# Mutational analysis of a minibinder against addiction module toxin RelE

Target, addiction module toxin RelE: MDYRIVWSIQASKQLERLDRSVAKRIHEKVGQLYQNPERYVEKLVRYQYYRLRVGDYRVILDIQNEMVRILILKVGHRSNVYER

Starting minibinder: METKQERLQRQYEKIKNIVENPEFDEDSAAGLMVAAARIFAIVGDPNEKDAQEALDAAEAYLDYISKAEKIDEKKAEEYLQKTLDAAEKVVNQ

Folding the sequences together gives this model.
């Protein structure tokens, strides 16, 4: 089953701000989700969302099985726990 | 089959639970953002200001939680309440 990947406007803007090599890697890893997305993502059950790790970056997403769609909501650098 | 209103109500209840039981962490903030994004998608009208306001407030909250060196709970709660208030307007229309 091939999922359609939809980038939110916000996630697209966040990707554009990253270094091109990082953005390309994230875009490629997100593209792999079209088949068997659950192999690659962590499901956060308590709050019912999904996360994909790409190096030091995280992609927040929603897998909408009924519509066979993956919505990419946010791309951001992992928080540095030592600095908080 | 769930009606549109029932789908909206379910996402609103997720938002309300997070706002009423705040943990001030990225996990709950991501959940808030997903619930707000689902409300916006269910509404289906890209010009619906209350649904957009809920999503914007939820993103601002996640950005604040992710970047703050020390969480000011009063400031964090303002984002949470703004999200809830906007979502409530959507589901009560």

Nothing was measured experimentally; all structures and effects on binding were computed predictions.

## Candidate 1: D27M

The starting design was the first template, to be replaced whenever a candidate outranked it. D27M changed binder Asp27 in helix 2, which lay against target Tyr47 and hydrogen-bonded to target Tyr49. The variant was predicted to bind worse than the template. It could not be placed reliably on RelE, possibly because methionine could not supply the carboxylate's hydrogen bond.

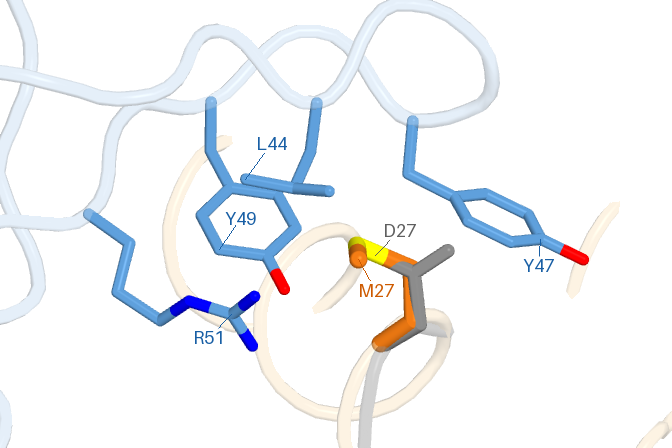
D27M overlaid on the template pose, with the old side chain gray, the new one orange, and target Leu44, Tyr47, Tyr49 and Arg51 blue. Only one of the repeated predictions is pictured each time, with dashes for its possible hydrogen bonds; the text follows the consensus of the predictions, so the two can differ.

## Candidate 2: E23A and D63P

Binder Glu23, in a loop, formed a salt bridge with target Arg46 and a hydrogen bond with target Tyr47. Binder Asp63, in helix 3, paired with target Lys74. Together, E23A and D63P were predicted to disfavor binding, and the binding mode was uncertain. The loss of either charge pair, or distortion of the helix by proline, could have been responsible.

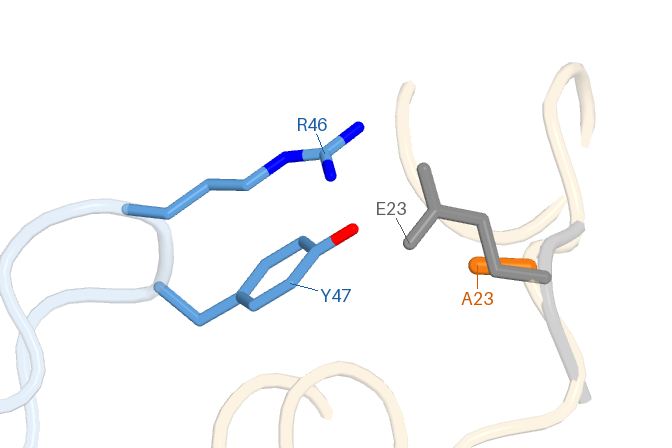
E23A overlaid on the template pose beside target Arg46 and Tyr47.

## Candidate 3: S28G

S28G removed the side chain of binder Ser28, which rested against target Tyr47. Predicted binding was weakened relative to the template, and no dependable pose emerged. Glycine may have both given up that contact and loosened helix 2.

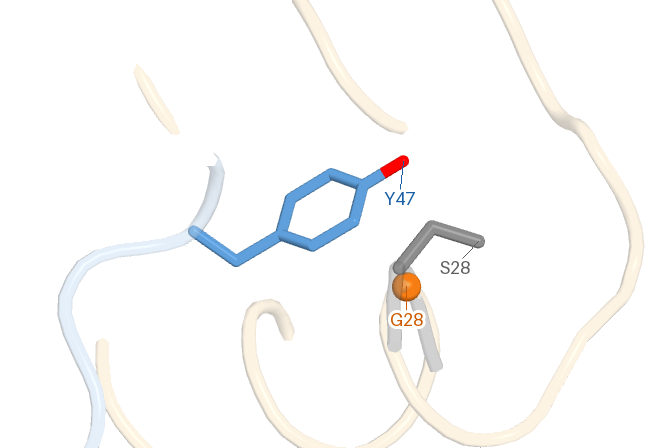
S28G beside target Tyr47.

## Candidate 4: A30M

A30M enlarged binder Ala30, which sat against target Tyr49 from helix 2. The variant was expected to bind worse. Its contacts could not be assigned, but methionine may have been too large where the helix approached the target's strands.

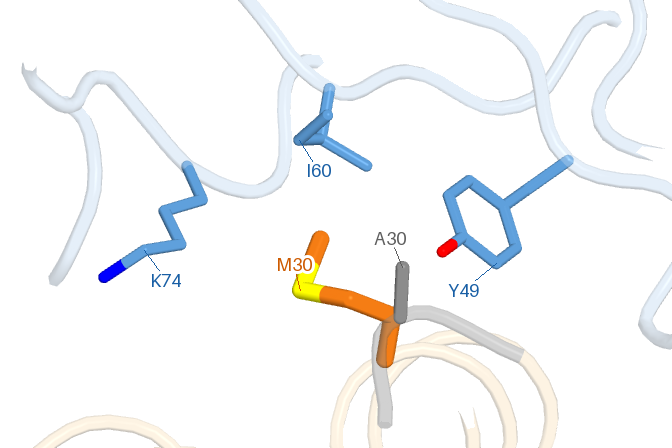
A30M with target Tyr49, Ile60 and Lys74.

## Candidate 5: E48N and E59D

E48N altered a binder loop residue with no persistent target contact. E59D shortened binder Glu59 in helix 3, which touched target Gln10 and hydrogen-bonded to target Gln14. The pair was predicted to favor binding, and this candidate became the template.

Binder Asn48 still made no stable contact, whereas binder Asp59 stayed against target Gln10 and exchanged the hydrogen bond for a salt bridge with target Lys74. That pairing was a plausible source of the gain, although neither mutation was tested alone.

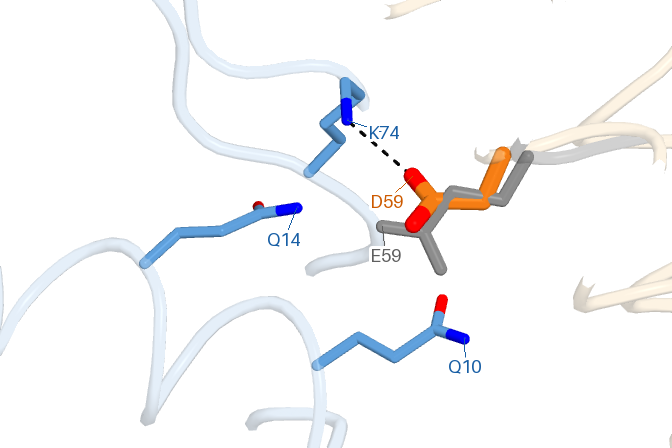
E59D with target Gln10, Gln14 and Lys74.

## Candidate 6: D59Y

D59Y replaced the binder aspartate that contacted target Gln10 and Lys74. Computed binding was essentially unchanged, and the template was retained. Binder Tyr59 lay against target Gln10 and Leu73 and hydrogen-bonded to target Ser8 and the Leu73 backbone, while binder Met33 gained contact with target Ile60. These interactions may have offset the lost salt bridge.

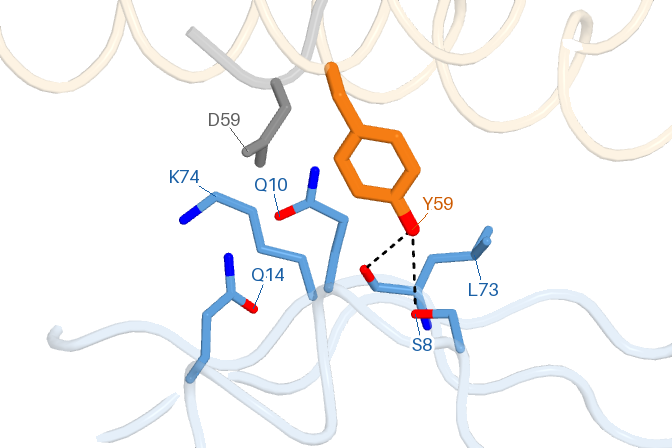
D59Y with target Ser8, Gln10, Gln14, Leu73 and Lys74.

## Candidate 7: V34Y and S66Q

Binder Val34, in helix 2, fitted against target Tyr49 and Asp62, while binder Ser66, in helix 3, only grazed target Ser79 and Asn80. The variant carrying V34Y and S66Q was predicted to bind far worse, and no credible complex was obtained. Tyrosine may have overcrowded the space occupied by valine, though a contribution from S66Q could not be excluded.

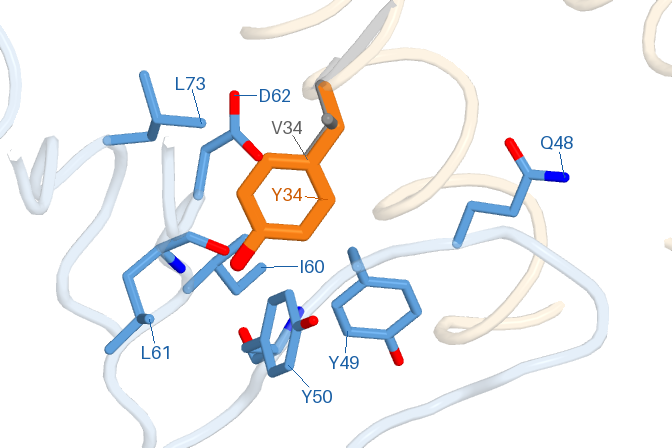
V34Y overlaid on the template pose near target Tyr49, Ile60, Asp62 and Leu73.

## Candidate 8: M33Q

M33Q changed binder Met33, a helix 2 residue resting on target Leu73. This mutation within the binding region was predicted to disfavor binding strongly. The new contacts were unresolved, but because glutamine is similar in size to methionine, the likely cost was a polar amide facing a hydrophobic surface.

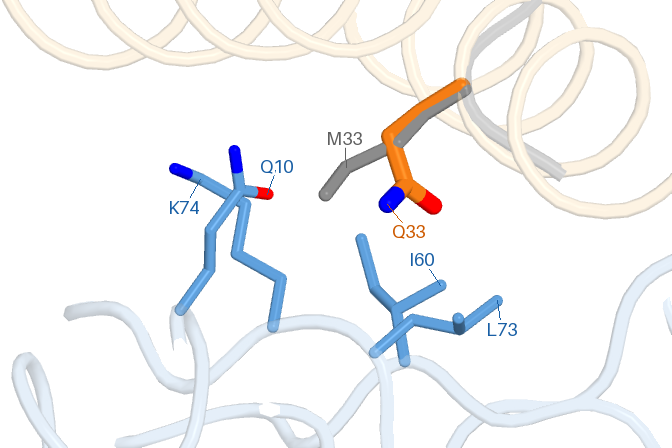
M33Q overlaid on the template pose with target Gln10, Ile60, Leu73 and Lys74.

## Candidate 9: A30L and M33Q

Binder Ala30 contacted target Tyr49 and Ile60, and binder Met33 contacted target Leu73. With A30L and M33Q, predicted binding was greatly weakened relative to the template, and the binder's placement was uncertain. M33Q had caused a large loss alone, so leucine evidently offered no rescue, but its own effect remained unknown.

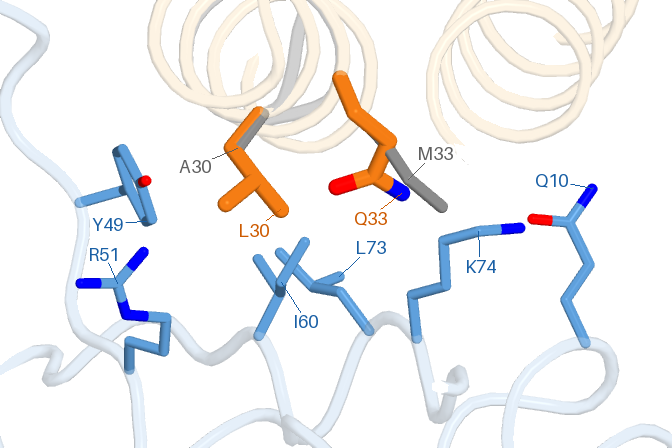
A30L and M33Q overlaid on the template pose near target Tyr49, Ile60 and Leu73.

## Candidate 10: R38F and D63E

Binder Arg38, in helix 2, formed a salt bridge with target Asp62, whereas binder Asp63 only brushed target Lys74 in this template. The variant with R38F and D63E was expected to bind far worse and yielded no trustworthy pose. Since D63E preserved charge, loss of the cation at position 38 was the more plausible cause, although it was not isolated.

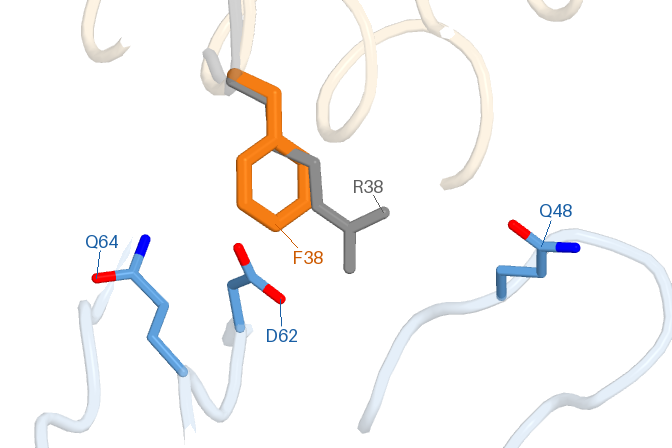
R38F overlaid on the template pose with target Gln48, Asp62 and Gln64.

## Candidate 11: E23Q and A68V

Both mutations fell in binder loops, where Glu23 engaged target Arg46 and Tyr47, and the backbone of Ala68 hydrogen-bonded to target Arg84. E23Q with A68V was predicted to disfavor binding strongly, leaving the interface undefined. Neutral glutamine could not have kept the salt bridge to target Arg46, which fitted the result of candidate 2, but each case included a second mutation.

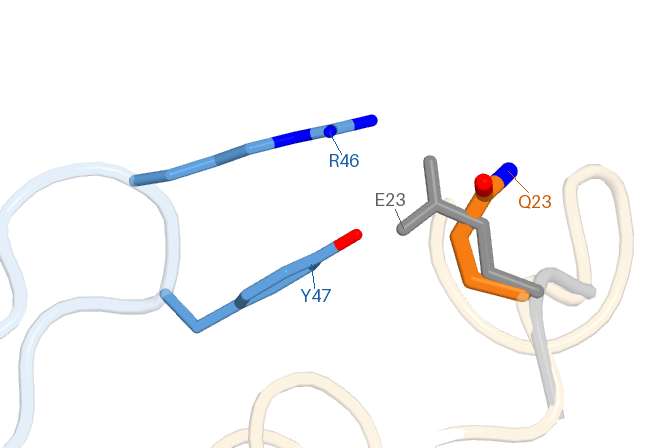
E23Q overlaid on the template pose beside target Arg46 and Tyr47.

## Candidate 12: D27Y and K67R

Binder Asp27 touched target Tyr47 and hydrogen-bonded to target Tyr49, while binder Lys67, in helix 3, had no lasting target contact. With D27Y and K67R, computed binding was greatly weakened, and no reliable arrangement was found. The conservative nature of K67R and the earlier D27M result suggested that position 27 needed its small carboxylate.

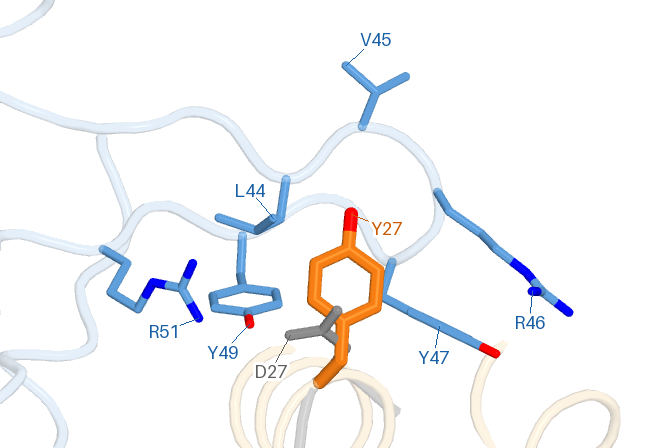
D27Y overlaid on the template pose near target Leu44, Tyr47, Tyr49 and Arg51.

## Candidate 13: S66Y

S66Y placed an aromatic ring at binder Ser66, which made only marginal contact with target Ser79 and Asn80. The variant was predicted to bind far better and became the template.

Binder Tyr66 lay across target Arg58, Lys74, Gly76, His77 and Arg78, and its backbone hydrogen-bonded to target Ser79. Elsewhere, binder Glu26 gained packing and a salt bridge with target Arg51, and binder Arg38 hydrogen-bonded to the backbone of target Gln48. The ring probably filled space above the target glycine, where the surrounding long, basic side chains would suit an aromatic face.

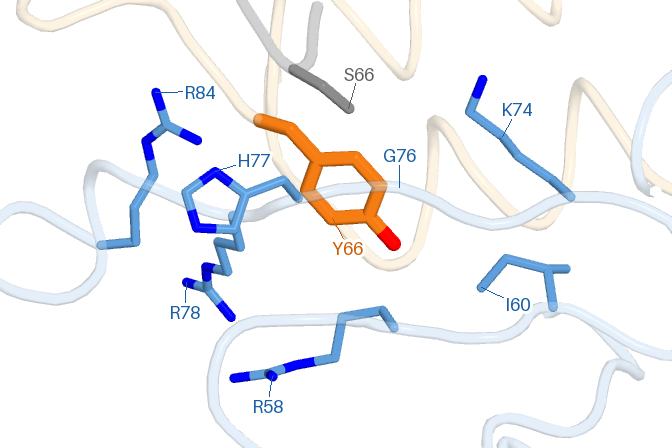
S66Y with target Arg58, Lys74, Gly76, His77 and Arg78.

## Candidate 14: L55V

L55V shortened binder Leu55, a helix 3 residue that skimmed target Gln10. The mutation had a roughly neutral influence on predicted binding and was not carried forward. Valine made a similarly faint contact, consistent with a peripheral position. Binder Met33 lost contact with target Lys74, and binder Arg38 and Ala68 lost hydrogen bonds to target Gln48 and Asn80, respectively, without evident cost.

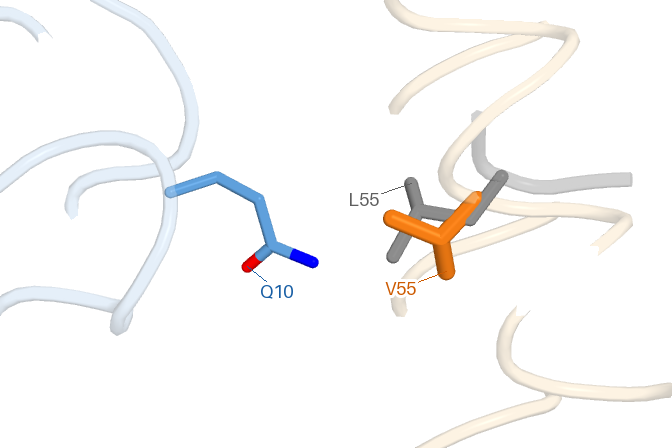
L55V beside target Gln10.

## Candidate 15: R38H and Y66I

Binder Arg38 engaged target Asp62 and the backbone of target Gln48, and binder Tyr66 covered the patch around target Gly76. With R38H and Y66I, modelled binding was greatly weakened relative to the template, and contacts could not be established. Either mutation could have contributed, since histidine is shorter than arginine and mostly neutral, and isoleucine lacks a flat ring.

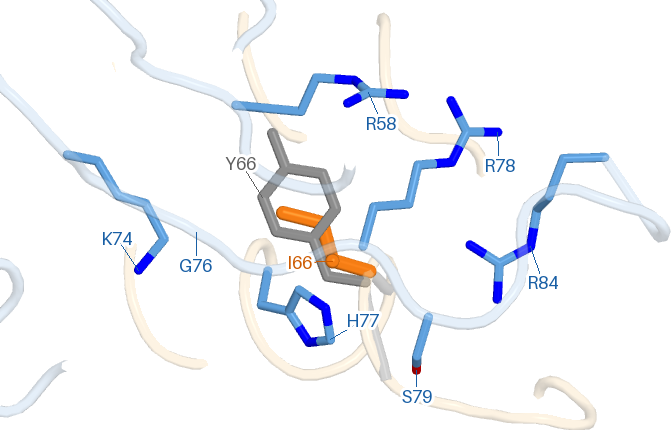
Y66I overlaid on the template pose near target Arg58, Lys74, Gly76 and Arg78.

## Candidate 16: R38K and Y66W

R38K and Y66W changed the same binder residues, the arginine paired with target Asp62 and the tyrosine over target Gly76. The variant was predicted to bind better and became the template.

Binder Lys38 kept the salt bridge but not the hydrogen bond to target Gln48. Binder Trp66 retained target Arg58, Lys74, Gly76 and Arg78 and a backbone-to-backbone hydrogen bond with target Ser79, while trading target His77 for Ile60. Binder Glu26 no longer packed against target Arg51. The larger ring may have buried more hydrophobic surface, but the effects of the mutations were not separated.

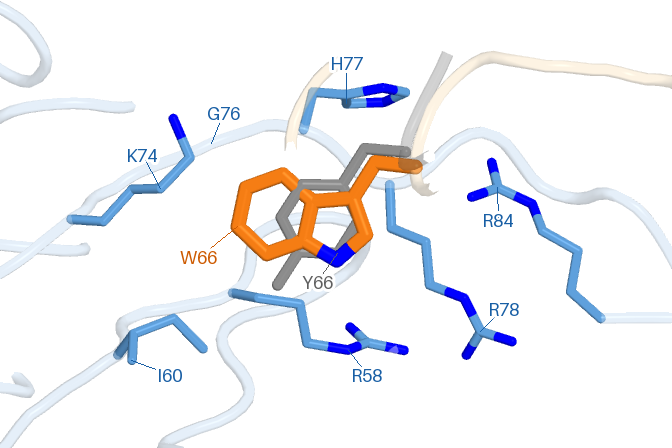
Y66W with target Arg58, Ile60, Lys74, Gly76 and Arg78.

## Candidate 17: L55F and W66E

Binder Leu55 now rested against target Gln10, and binder Trp66 spanned the patch around target Ile60 and Gly76. With L55F and W66E, predicted binding was greatly weakened relative to the template. Binder Phe55 only grazed target Gln10 and Leu73. Binder Glu66 formed a salt bridge with target Arg58 but lost tryptophan's packing and backbone hydrogen bond. Charge pairing apparently could not replace the ring, although L55F may also have contributed.

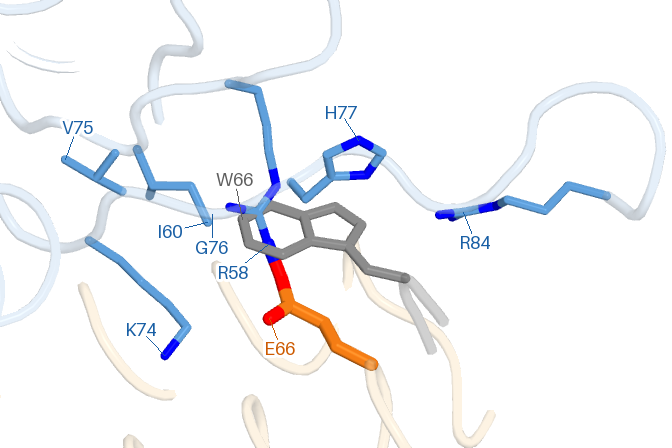
W66E with target Arg58, Ile60, Lys74 and Gly76.

## Final design: R38K, E48N, E59D and S66W

Candidate 16 ranked best overall. Its interface was modelled with confidence, and it was predicted to bind far better than the starting design.

Final sequence: METKQERLQRQYEKIKNIVENPEFDEDSAAGLMVAAAKIFAIVGDPNNKDAQEALDAADAYLDYIWKAEKIDEKKAEEYLQKTLDAAEKVVNQ

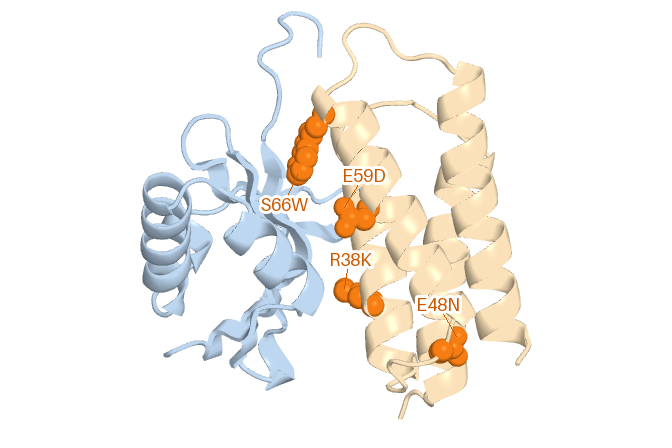
The final complex, with the target pale blue, the binder pale orange and side chains differing from the start as orange spheres.

## What the predictions favored against RelE

The predictions favored a large aromatic residue at binder position 66, lying over target Gly76 among the target's basic side chains. In binder helix 2, they favored hydrophobic Met33 against target Ile60, Leu73 and Lys74, with compact Ala30 and probably Val34 against target Tyr49.

Polar residues bordered this core. Binder Asp27 and Ser28 were preferred beside target Tyr47. Paired mutations suggested keeping an acid at binder position 23 for target Arg46, and lysine or arginine at position 38 for target Asp62. Binder position 59 accepted aspartate or tyrosine, and position 55 leucine or valine.

The predictions argued against glutamine at binder position 33, glycine at 28 and bulky residues at 27 or 30. With less certainty, because the mutations came in pairs, they also argued against bulk at 34, proline at 63, loss of charge at 23 or 38, and removal of the ring at 66, even for a complementary charge.